The starting design was a nanobody that sat against the crossover junction endodeoxyribonuclease RusA, using all three of its CDR loops and part of its framework. All structures and effects on binding described here were computed, and none was tested by experiment.

Target sequence: MSNPITFILPFPPSVNTYWRHVGKKTLISEKGRKFRANAIAAVYEQLRKRPKAITEHVSVTVKMYPPSKRRMDIDNYLKAPFDALTYAGVWSDDVQVRRAIIEWCEVVKGGRFEIEIHPLNTEGGKSA

Starting nanobody: EVKLVESGGGLVQPGGSLRLSCAASGSISSFYAVGWYRQTPGKQRDLVADIDSDGGINYGDSVKGRFTISRDNTKNTVYLQMNSLKPEDTAVYYCYGVDFDNRDYWGQGTQVTVSS

Predicted starting complex, target first:
Amino acid sequence: MSNPITFILPFPPSVNTYWRHVGKKTLISEKGRKFRANAIAAVYEQLRKRPKAITEHVSVTVKMYPPSKRRMDIDNYLKAPFDALTYAGVWSDDVQVRRAIIEWCEVVKGGRFEIEIHPLNTEGGKSA
Amino acid sequence: EVKLVESGGGLVQPGGSLRLSCAASGSISSFYAVGWYRQTPGKQRDLVADIDSDGGINYGDSVKGRFTISRDNTKNTVYLQMNSLKPEDTAVYYCYGVDFDNRDYWGQGTQVTVSS
């Protein structure tokens, strides 16, 4: 029986503004650097220690609280927070995410990204 | 492994000037971007200024026109000239770099206090 791990992060930039493409390289943008720095700080503050990386596959539940009523494609707002969680050391690689449930919630001043991470402890069909 | 060390922080009166230096233990040309963030207690870290590898310079909105970032590749040093300082500029200033593998490097921070 595993308790989920929950983090509240700043509202992320879209993937289109998180990365810059320079030749063959994909590099983090200025907006991406600011977001990643603050997301990592939020993780450390909420855990009060450096994370121990989850090594299992995970299921995630994401609640997106947008900062405005602007039209935004929800799938564009996952890459930045997943990258930041990797750099924070919450998991080793976002390929560990096997299921994602994502929803828009109400508008909140400044926006907010909430994630609940459920480690999957699968052992050859023993669970109910 | 490249290390970043800040210096030049301190106490200064409003309207004054201060110059921060960030010395890298290796080549700063290994960084895709290098610059400065600042943080006040209970607040997020905010961009002050950075220079990217192609020479692009970005400033935070609250410091535009007052602060100037520069770098000296031969000395592996990044500078932040801070003019017309205000009490709102009081913060810990962190040197920051990101390399071409998207790895972050942070200095330990230097305190800047603007007070009469």
């Amino acid at each position: 029986m595993s308790n989920p791990i929950t983090f509240i992060l700043p509202f992320p930039p879209s993937v289109n503004t998180y990365w810059r493409h320079v030749g063959k390289k994909t590099l983090i943008s200025e907006k991406g650097r600011k977001f990643r720095a603050n997301a990592i700080a939020a993780v450390y503050e909420q855990l009060r220690k450096r994370p121990k990386a989850i090594t299992e596959h995970v299921s995630v539940t994401v609640k997106m609280y947008p900062p405005s009523k602007r039209r935004m494609d929800i799938d564009n707002y996952l890459k930045a927070p997943f990258d930041a969680l990797t750099y924070a050391g919450v998991w080793s690689d976002d390929v560990q995410v096997r299921r994602a449930i994502i929803e828009w919630c109400e508008v909140v001043k400044g926006g907010r990204f909430e994630i609940e991470i459920h480690p999957l402890n699968t052992e050859g069909g023993k669970s109910a | 492994e490249v290390k970043l060390v800040e210096s030049g922080g301190g106490l200064v009166q409003p309207g004054g000037s201060l110059r921060l230096s960030c010395a890298a233990s290796g080549s700063i040309s290994s960084f895709y971007a290098v610059g400065w963030y600042r943080q006040t207690p209970g607040k997020q870290r905010d961009l002050v200024a950075d220079i990217d590898s192609d020479g692009g310079i970005n400033y935070g909105d609250s410091v535009k026109g007052r602060f100037t970032i520069s770098r000296d590749n031969t000395k592996n040093t990044v500078y932040l000239q801070m003019n017309s300082l205000k009490p709102e500029d009081t913060a810990v200033y962190y040197c920051y770099g990101v390399d071409f593998d998207n790895r972050d490097y942070w200095g330990q921070g230097t305190q800047v206090t603007v007070s009469s």

Residues are numbered sequentially along each chain, without an antibody numbering scheme. The binder's CDR3 lay along a target strand running from Lys25 to Ile28 and reached the target's helical residues Arg36 and Tyr87. CDR1 and CDR2 met target Arg20, Leu27, Glu30 and Arg33, while the framework rested against target Ala37 and Asn38. Each step made substitutions in the binder and was compared with the incumbent, the best design up to that point.

## Step 1: p.Asn102Val

Asn102 in CDR3 hydrogen-bonded to the backbone of target Thr26 and Ile28 and lay against Leu27 and Ile28, while its own backbone bonded to target Arg36 and Tyr87. With p.Asn102Val, the binder's predicted hold loosened, and the starting design stayed. The variant could not be placed reliably, probably because valine has no side-chain amide to pair with the strand.

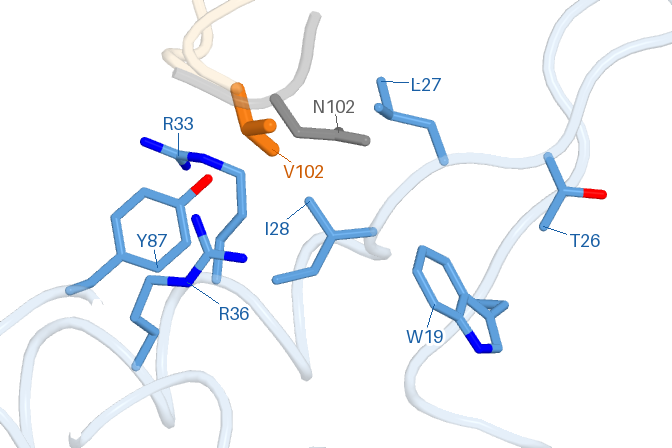
The p.Asn102Val site near target Thr26, Leu27 and Ile28, with the old side chain gray, the new one orange and target residues blue. Dashes in these pictures mark polar contacts in a single prediction; the discussion ignores those that don't recur across predictions.

## Step 2: p.Tyr32Glu and p.Asn102Gly

Tyr32 in CDR1 hydrogen-bonded to target Arg20 and rested on Leu27, beside the strand contacts of Asn102. The pair was expected to weaken binding and was dropped. No dependable pose emerged. Losing either the ring or the amide could have been responsible.

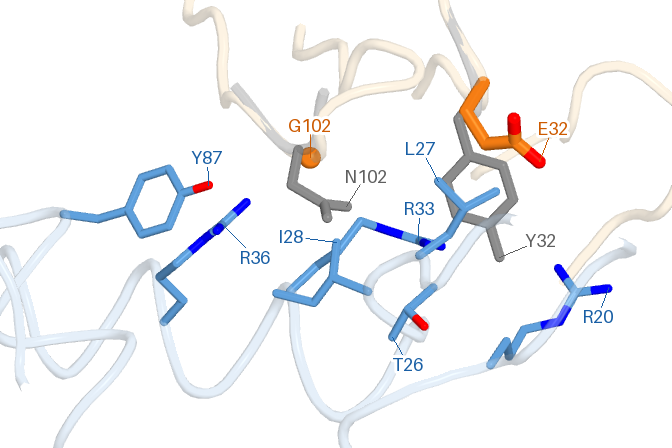
p.Tyr32Glu and p.Asn102Gly overlaid on the earlier pose, near target Arg20, Thr26, Leu27 and Ile28.

## Step 3: p.Tyr32Ala and p.Asp101Asn

This step replaced Tyr32, the partner of target Arg20 and Leu27, along with Asp101 in CDR3, which only grazed target Tyr87. The computed change in binding was a decrease, so the incumbent stood. The pose was uncertain. Alanine may have left Leu27 uncovered, although the two effects were not separated.

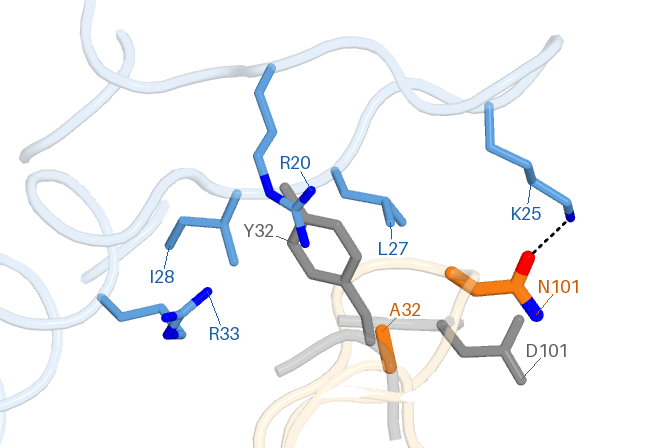
p.Tyr32Ala and p.Asp101Asn, with target Arg20, Lys25 and Leu27.

## Step 4: p.Phe100Pro and p.Asn102Lys

Phe100 in CDR3 lay against target Lys25 and Leu27, on the strand that Asn102 bonded to. Modelled binding weakened, and neither substitution was kept. The complex had no trustworthy arrangement. Proline could have distorted the loop, and lysine is long and charged where the original amide was short and neutral.

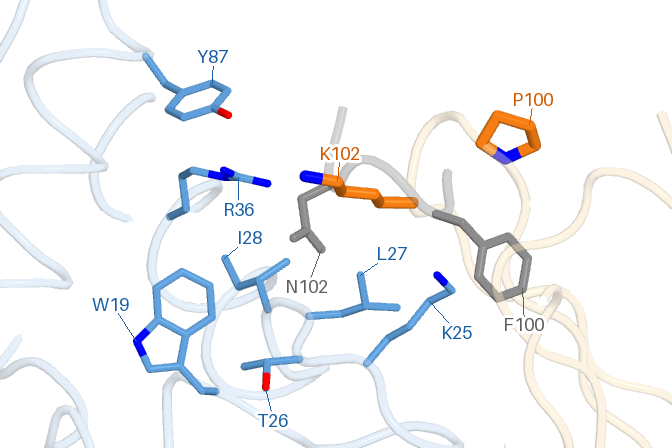
p.Phe100Pro and p.Asn102Lys, with target Lys25, Thr26, Leu27 and Ile28.

## Step 5: p.Asn58Phe and p.Asp104Thr

Asn58 in CDR2 touched target Glu30, and Asp104 in CDR3 formed a salt bridge with target Arg36. Introducing these substitutions lowered the predicted affinity, and they were discarded. With no reliable pose, the cause remained open, though a nonpolar ring is a poor partner for glutamate.

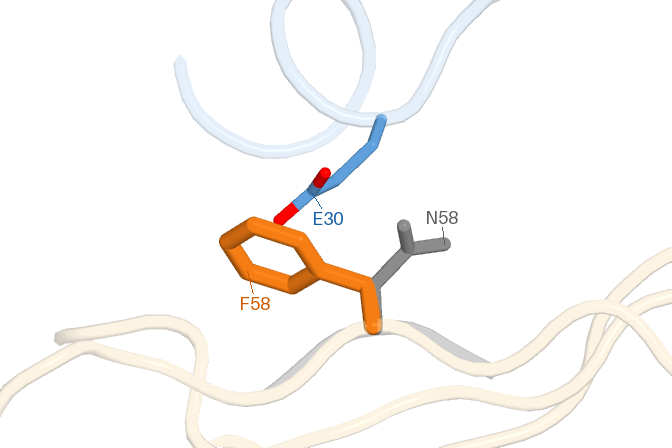
p.Asn58Phe overlaid on the earlier pose, beside target Glu30.

## Step 6: p.Asp54Tyr and p.Asn102Val

Asp54 in CDR2 made a salt bridge with target Arg20, and Asn102 bonded to the target strand. The modelled grip slackened, leaving the starting design in place. The binder again lacked a clear position. Since p.Asn102Val had done this alone, little could be learned about Tyr54.

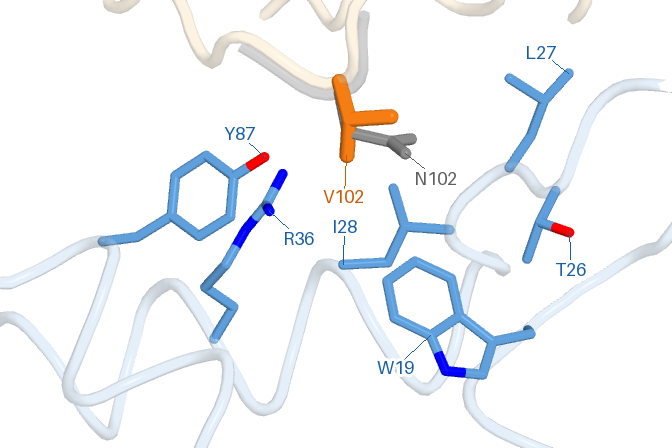
p.Asn102Val overlaid on the earlier pose, near target Thr26, Ile28 and Arg36.

## Step 7: p.Tyr32Phe and p.Arg103Lys

Tyr32 contacted target Arg20 and Leu27, whereas Arg103 in CDR3 only brushed target Tyr87. The pair was expected to strengthen binding, and the variant became the incumbent. Phe32 gave up the hydrogen bond but covered both Leu27 and Ile28, and Lys103 lightly touched Arg36 and Tyr87. A nonpolar ring plausibly suited the two aliphatic side chains, but neither substitution could be credited alone.

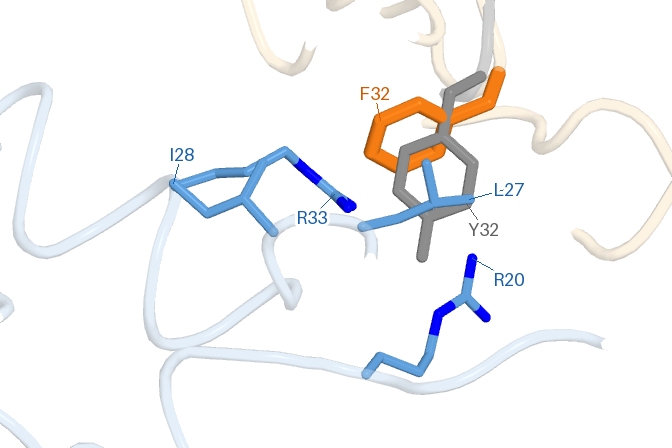
p.Tyr32Phe, with target Arg20, Leu27 and Ile28.

## Step 8: p.Asn102Phe and p.Lys103Val

Asn102 held the target strand, and its neighbor Lys103 skimmed target Arg36 and Tyr87. The calculation gave a large decrease in binding, and the pair was rejected. No credible pose was found. Phenylalanine cannot replace the amide's hydrogen bonds, though valine may also have contributed.

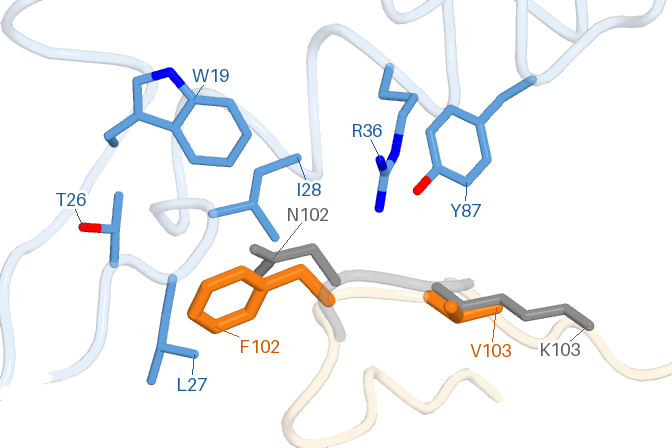
p.Asn102Phe and p.Lys103Val overlaid on the earlier pose, near target Thr26, Ile28, Arg36 and Tyr87.

## Step 9: p.Asp52Phe and p.Asp104Ser

Asp52 in CDR2, originally salt-bridged to target Arg20, now scarcely reached it, while Asp104 still paired with target Arg36. Predicted binding improved, and both substitutions were carried forward. Phe52 lay against target Arg33, Ser104 hydrogen-bonded to Arg36, and the binder's framework Arg45 gained contact with target Ala41. Aromatic rings associate well with arginine, so an underused acid may have been traded for useful packing, although the shares of the two substitutions were unknown.

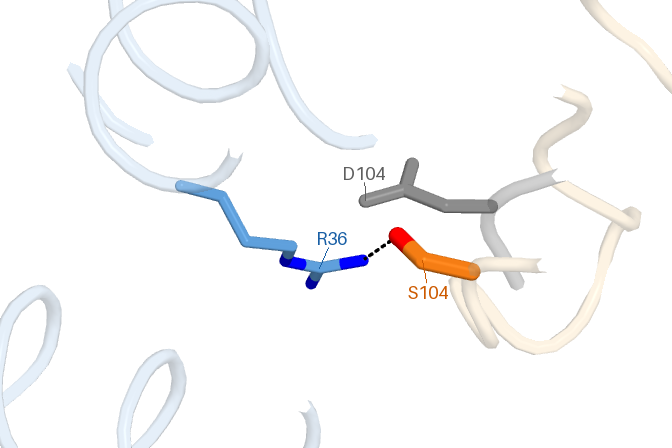
p.Asp104Ser beside target Arg36.

## Step 10: p.Phe32Leu

Phe32 covered target Leu27 and Ile28. With p.Phe32Leu, the predicted hold loosened greatly, and phenylalanine was retained. The variant had no well-defined pose. Because leucine is also hydrophobic, the position seemed to need the breadth or flat shape of a ring.

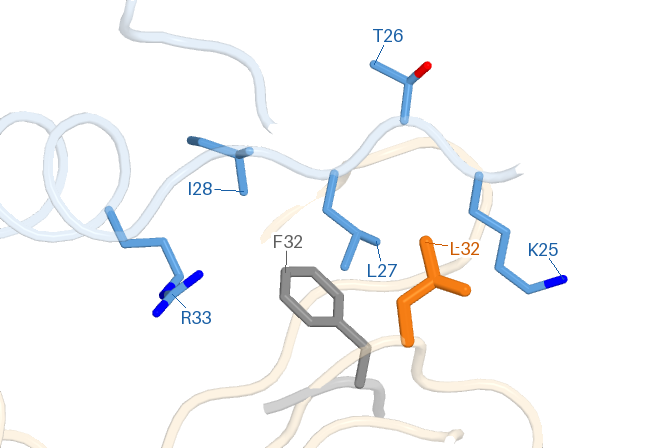
p.Phe32Leu, with target Leu27, Ile28 and Arg33.

## Step 11: p.Lys103Phe

In the incumbent, Lys103 now rested against target Tyr87. The substitution was expected to weaken binding and was not adopted. Phe103 lay against the same tyrosine, so the contacts did not explain the loss.

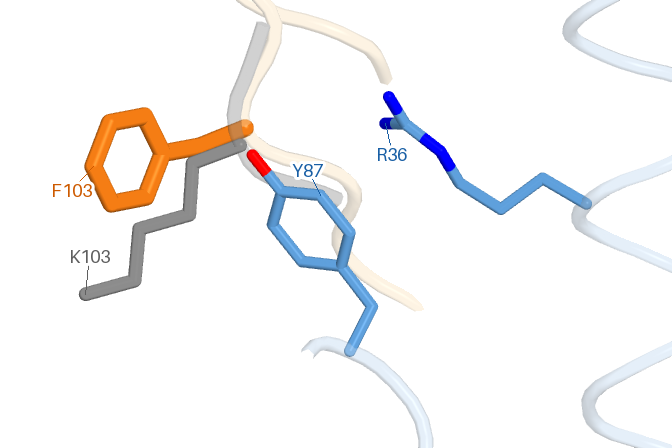
p.Lys103Phe, with target Arg36 and Tyr87.

## Step 12: p.Asp50Glu

Asp50 in CDR2 formed a salt bridge with target Arg33. Computed binding increased, making this variant the incumbent. Glu50 kept the bridge, and the binder's Asn58 gained a hydrogen bond to target Glu30. The longer side chain may have allowed a better fit, enough to outweigh bringing its negative charge close to Glu30.

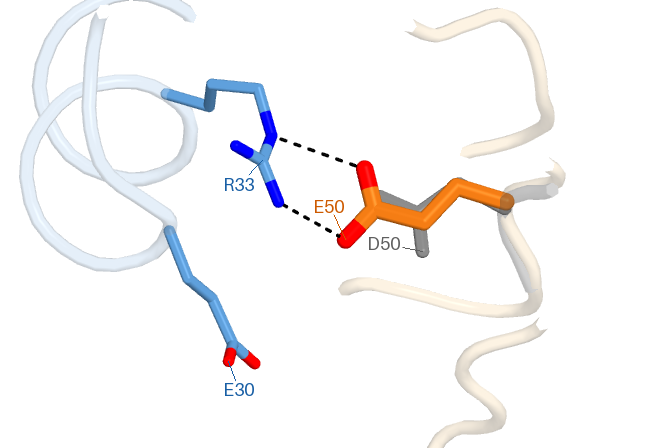
p.Asp50Glu, with target Glu30 and Arg33.

## Step 13: p.Phe100Trp and p.Asn102Tyr

Phe100 touched target Lys25. Asn102 nestled among target Trp19, Leu27 and Ile28, still bonding to the strand and to Arg36. Modelled binding weakened sharply, and the incumbent remained. The variant could not be positioned with confidence. Two larger rings may have crowded the strand, and the amide was lost as well.

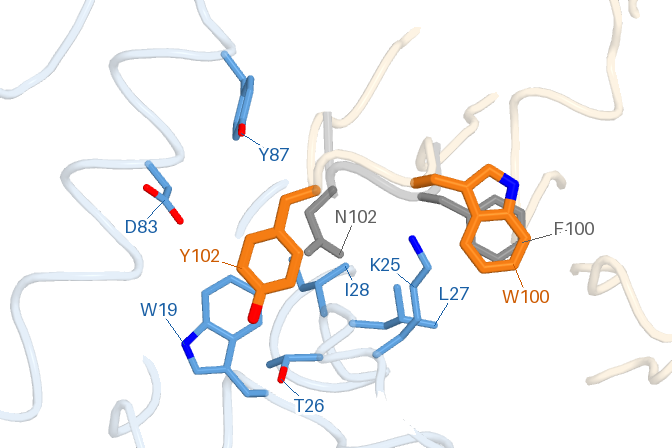
p.Phe100Trp and p.Asn102Tyr overlaid on the earlier pose, near target Trp19, Lys25, Leu27 and Ile28.

## Step 14: p.Asn58Arg

Asn58 hydrogen-bonded to target Glu30. Introducing p.Asn58Arg left the predicted affinity about the same, so asparagine stayed. Arg58 made a salt bridge with Glu30, and the close approach between binder Glu50 and Glu30 disappeared. However, the new positive charge sat near target Arg33, which may have cancelled these benefits.

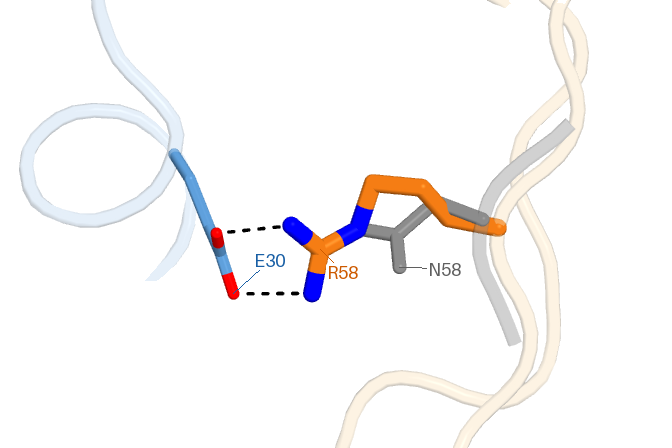
p.Asn58Arg beside target Glu30.

## Step 15: p.Tyr96Leu

Tyr96, at the base of CDR3, now made only marginal contact with target Arg33. With p.Tyr96Leu, the computed hold became far looser, and tyrosine was kept. Leu96 had no persistent contact with the target. So small a lost contact hardly explained the result; the ring may have supported the loop or neighboring binder side chains.

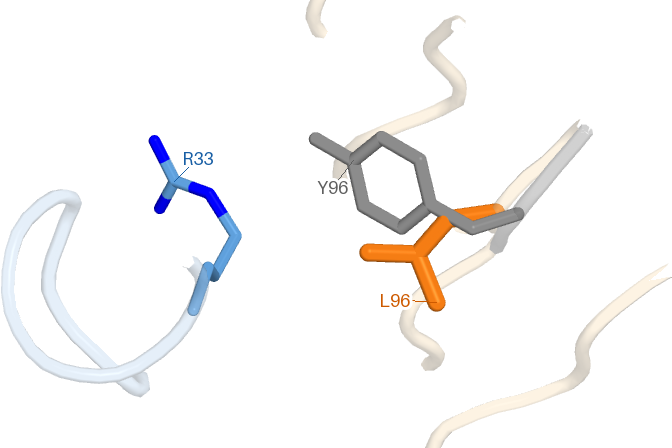
p.Tyr96Leu beside target Arg33.

## Step 16: p.Phe32Leu and p.Asp101Glu

Phe32 spanned target Leu27 and Ile28, and Asp101 grazed target Tyr87. The pair was expected to weaken binding severely and was set aside. Leu32 reached Leu27 but not Ile28, Glu101 remained peripheral, and binder Ser104 gained contact with Tyr87. Given step 10, the missing ring was the likelier cause.

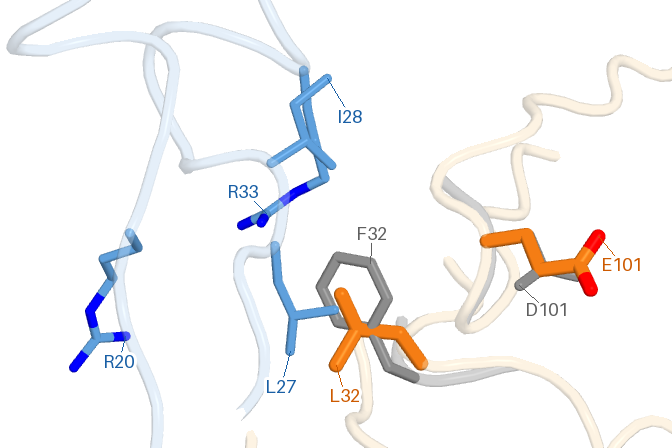
p.Phe32Leu and p.Asp101Glu, with target Arg20, Leu27 and Ile28.

## Step 17: p.Lys103Met

Lys103 lay alongside target Tyr87. The modelled change in binding was a decrease, and lysine stayed. Met103 preserved the contact, as phenylalanine had. Both replacements lacked a positive charge, suggesting that the charge helped, although no contact showed how.

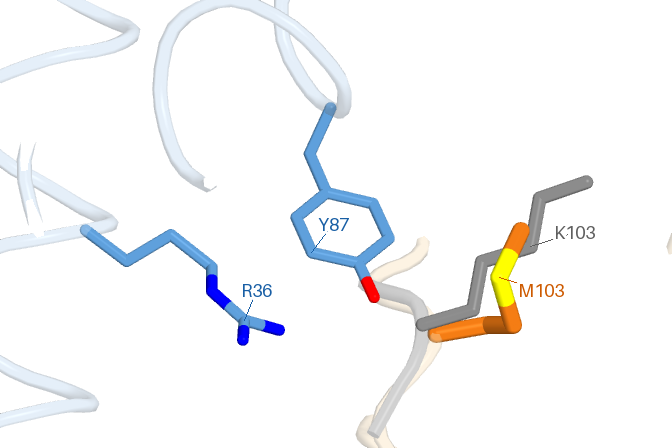
p.Lys103Met, with target Arg36 and Tyr87.

## Step 18: p.Asn102Asp

Asn102 sat among target Trp19, Leu27 and Ile28 and bonded to the backbone of Thr26 and Ile28. Predicted binding weakened drastically, and the incumbent was unchanged. No reliable pose remained. Aspartate nearly matches asparagine in shape, but its charged side chain cannot donate a hydrogen bond. The neutral amide therefore appeared to matter, consistent with every other replacement here.

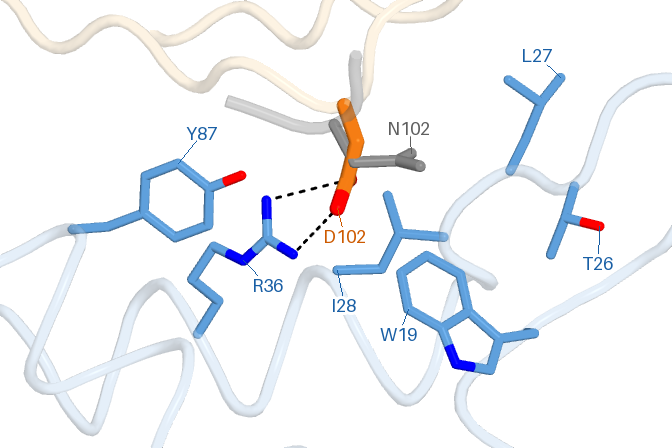
p.Asn102Asp, with target Trp19, Thr26, Leu27 and Ile28.

## What the predictions favored

The best design came from step 12 and carried p.Tyr32Phe, p.Asp50Glu, p.Asp52Phe, p.Arg103Lys and p.Asp104Ser. It was predicted to bind far better than the start, with moderate confidence in the modelled interface.

Final nanobody: EVKLVESGGGLVQPGGSLRLSCAASGSISSFFAVGWYRQTPGKQRDLVAEIFSDGGINYGDSVKGRFTISRDNTKNTVYLQMNSLKPEDTAVYYCYGVDFDNKSYWGQGTQVTVSS

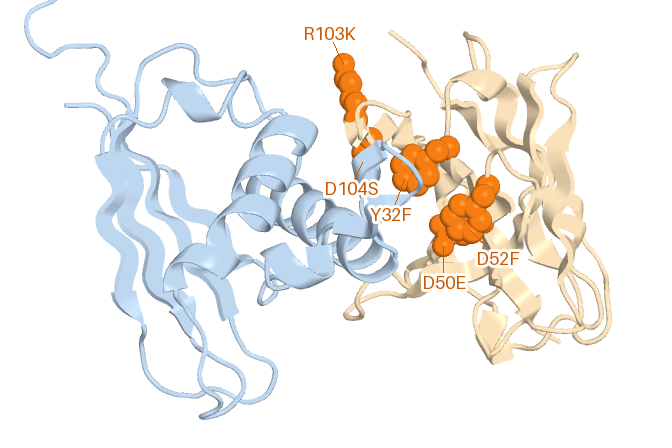
The final complex, with the target pale blue, the binder pale orange and the side chains that differ from the start as orange spheres.

Along the target strand, the predictions favored asparagine at binder position 102 to bond with the backbone of Thr26 and Ile28, and phenylalanine at 32 to cover Leu27 and Ile28. Binder Phe100 lay against target Lys25, but was never varied alone.

On the helical surface, they favored glutamate at binder position 50 to pair with target Arg33, and either asparagine or arginine at 58 to meet target Glu30. The best design also placed Phe52 against target Arg33 and Ser104 in reach of target Arg36, a combination assessed only as a pair. Lysine at 103 suited the spot beside target Tyr87, and Tyr96 appeared important despite little direct contact. The binder's framework completed the interface, with Tyr37, Arg45 and Trp106 against the target helix from Lys34 to Ala41, and Gln39 bonded to target Glu45.

The predictions argued against replacing Asn102, even with aspartate, against exchanging the rings at 32 or 96 for leucine, and against phenylalanine or methionine at 103. They also suggested caution with added charge near target Glu30 and Arg33, where a side chain attracted to one could be repelled by the other.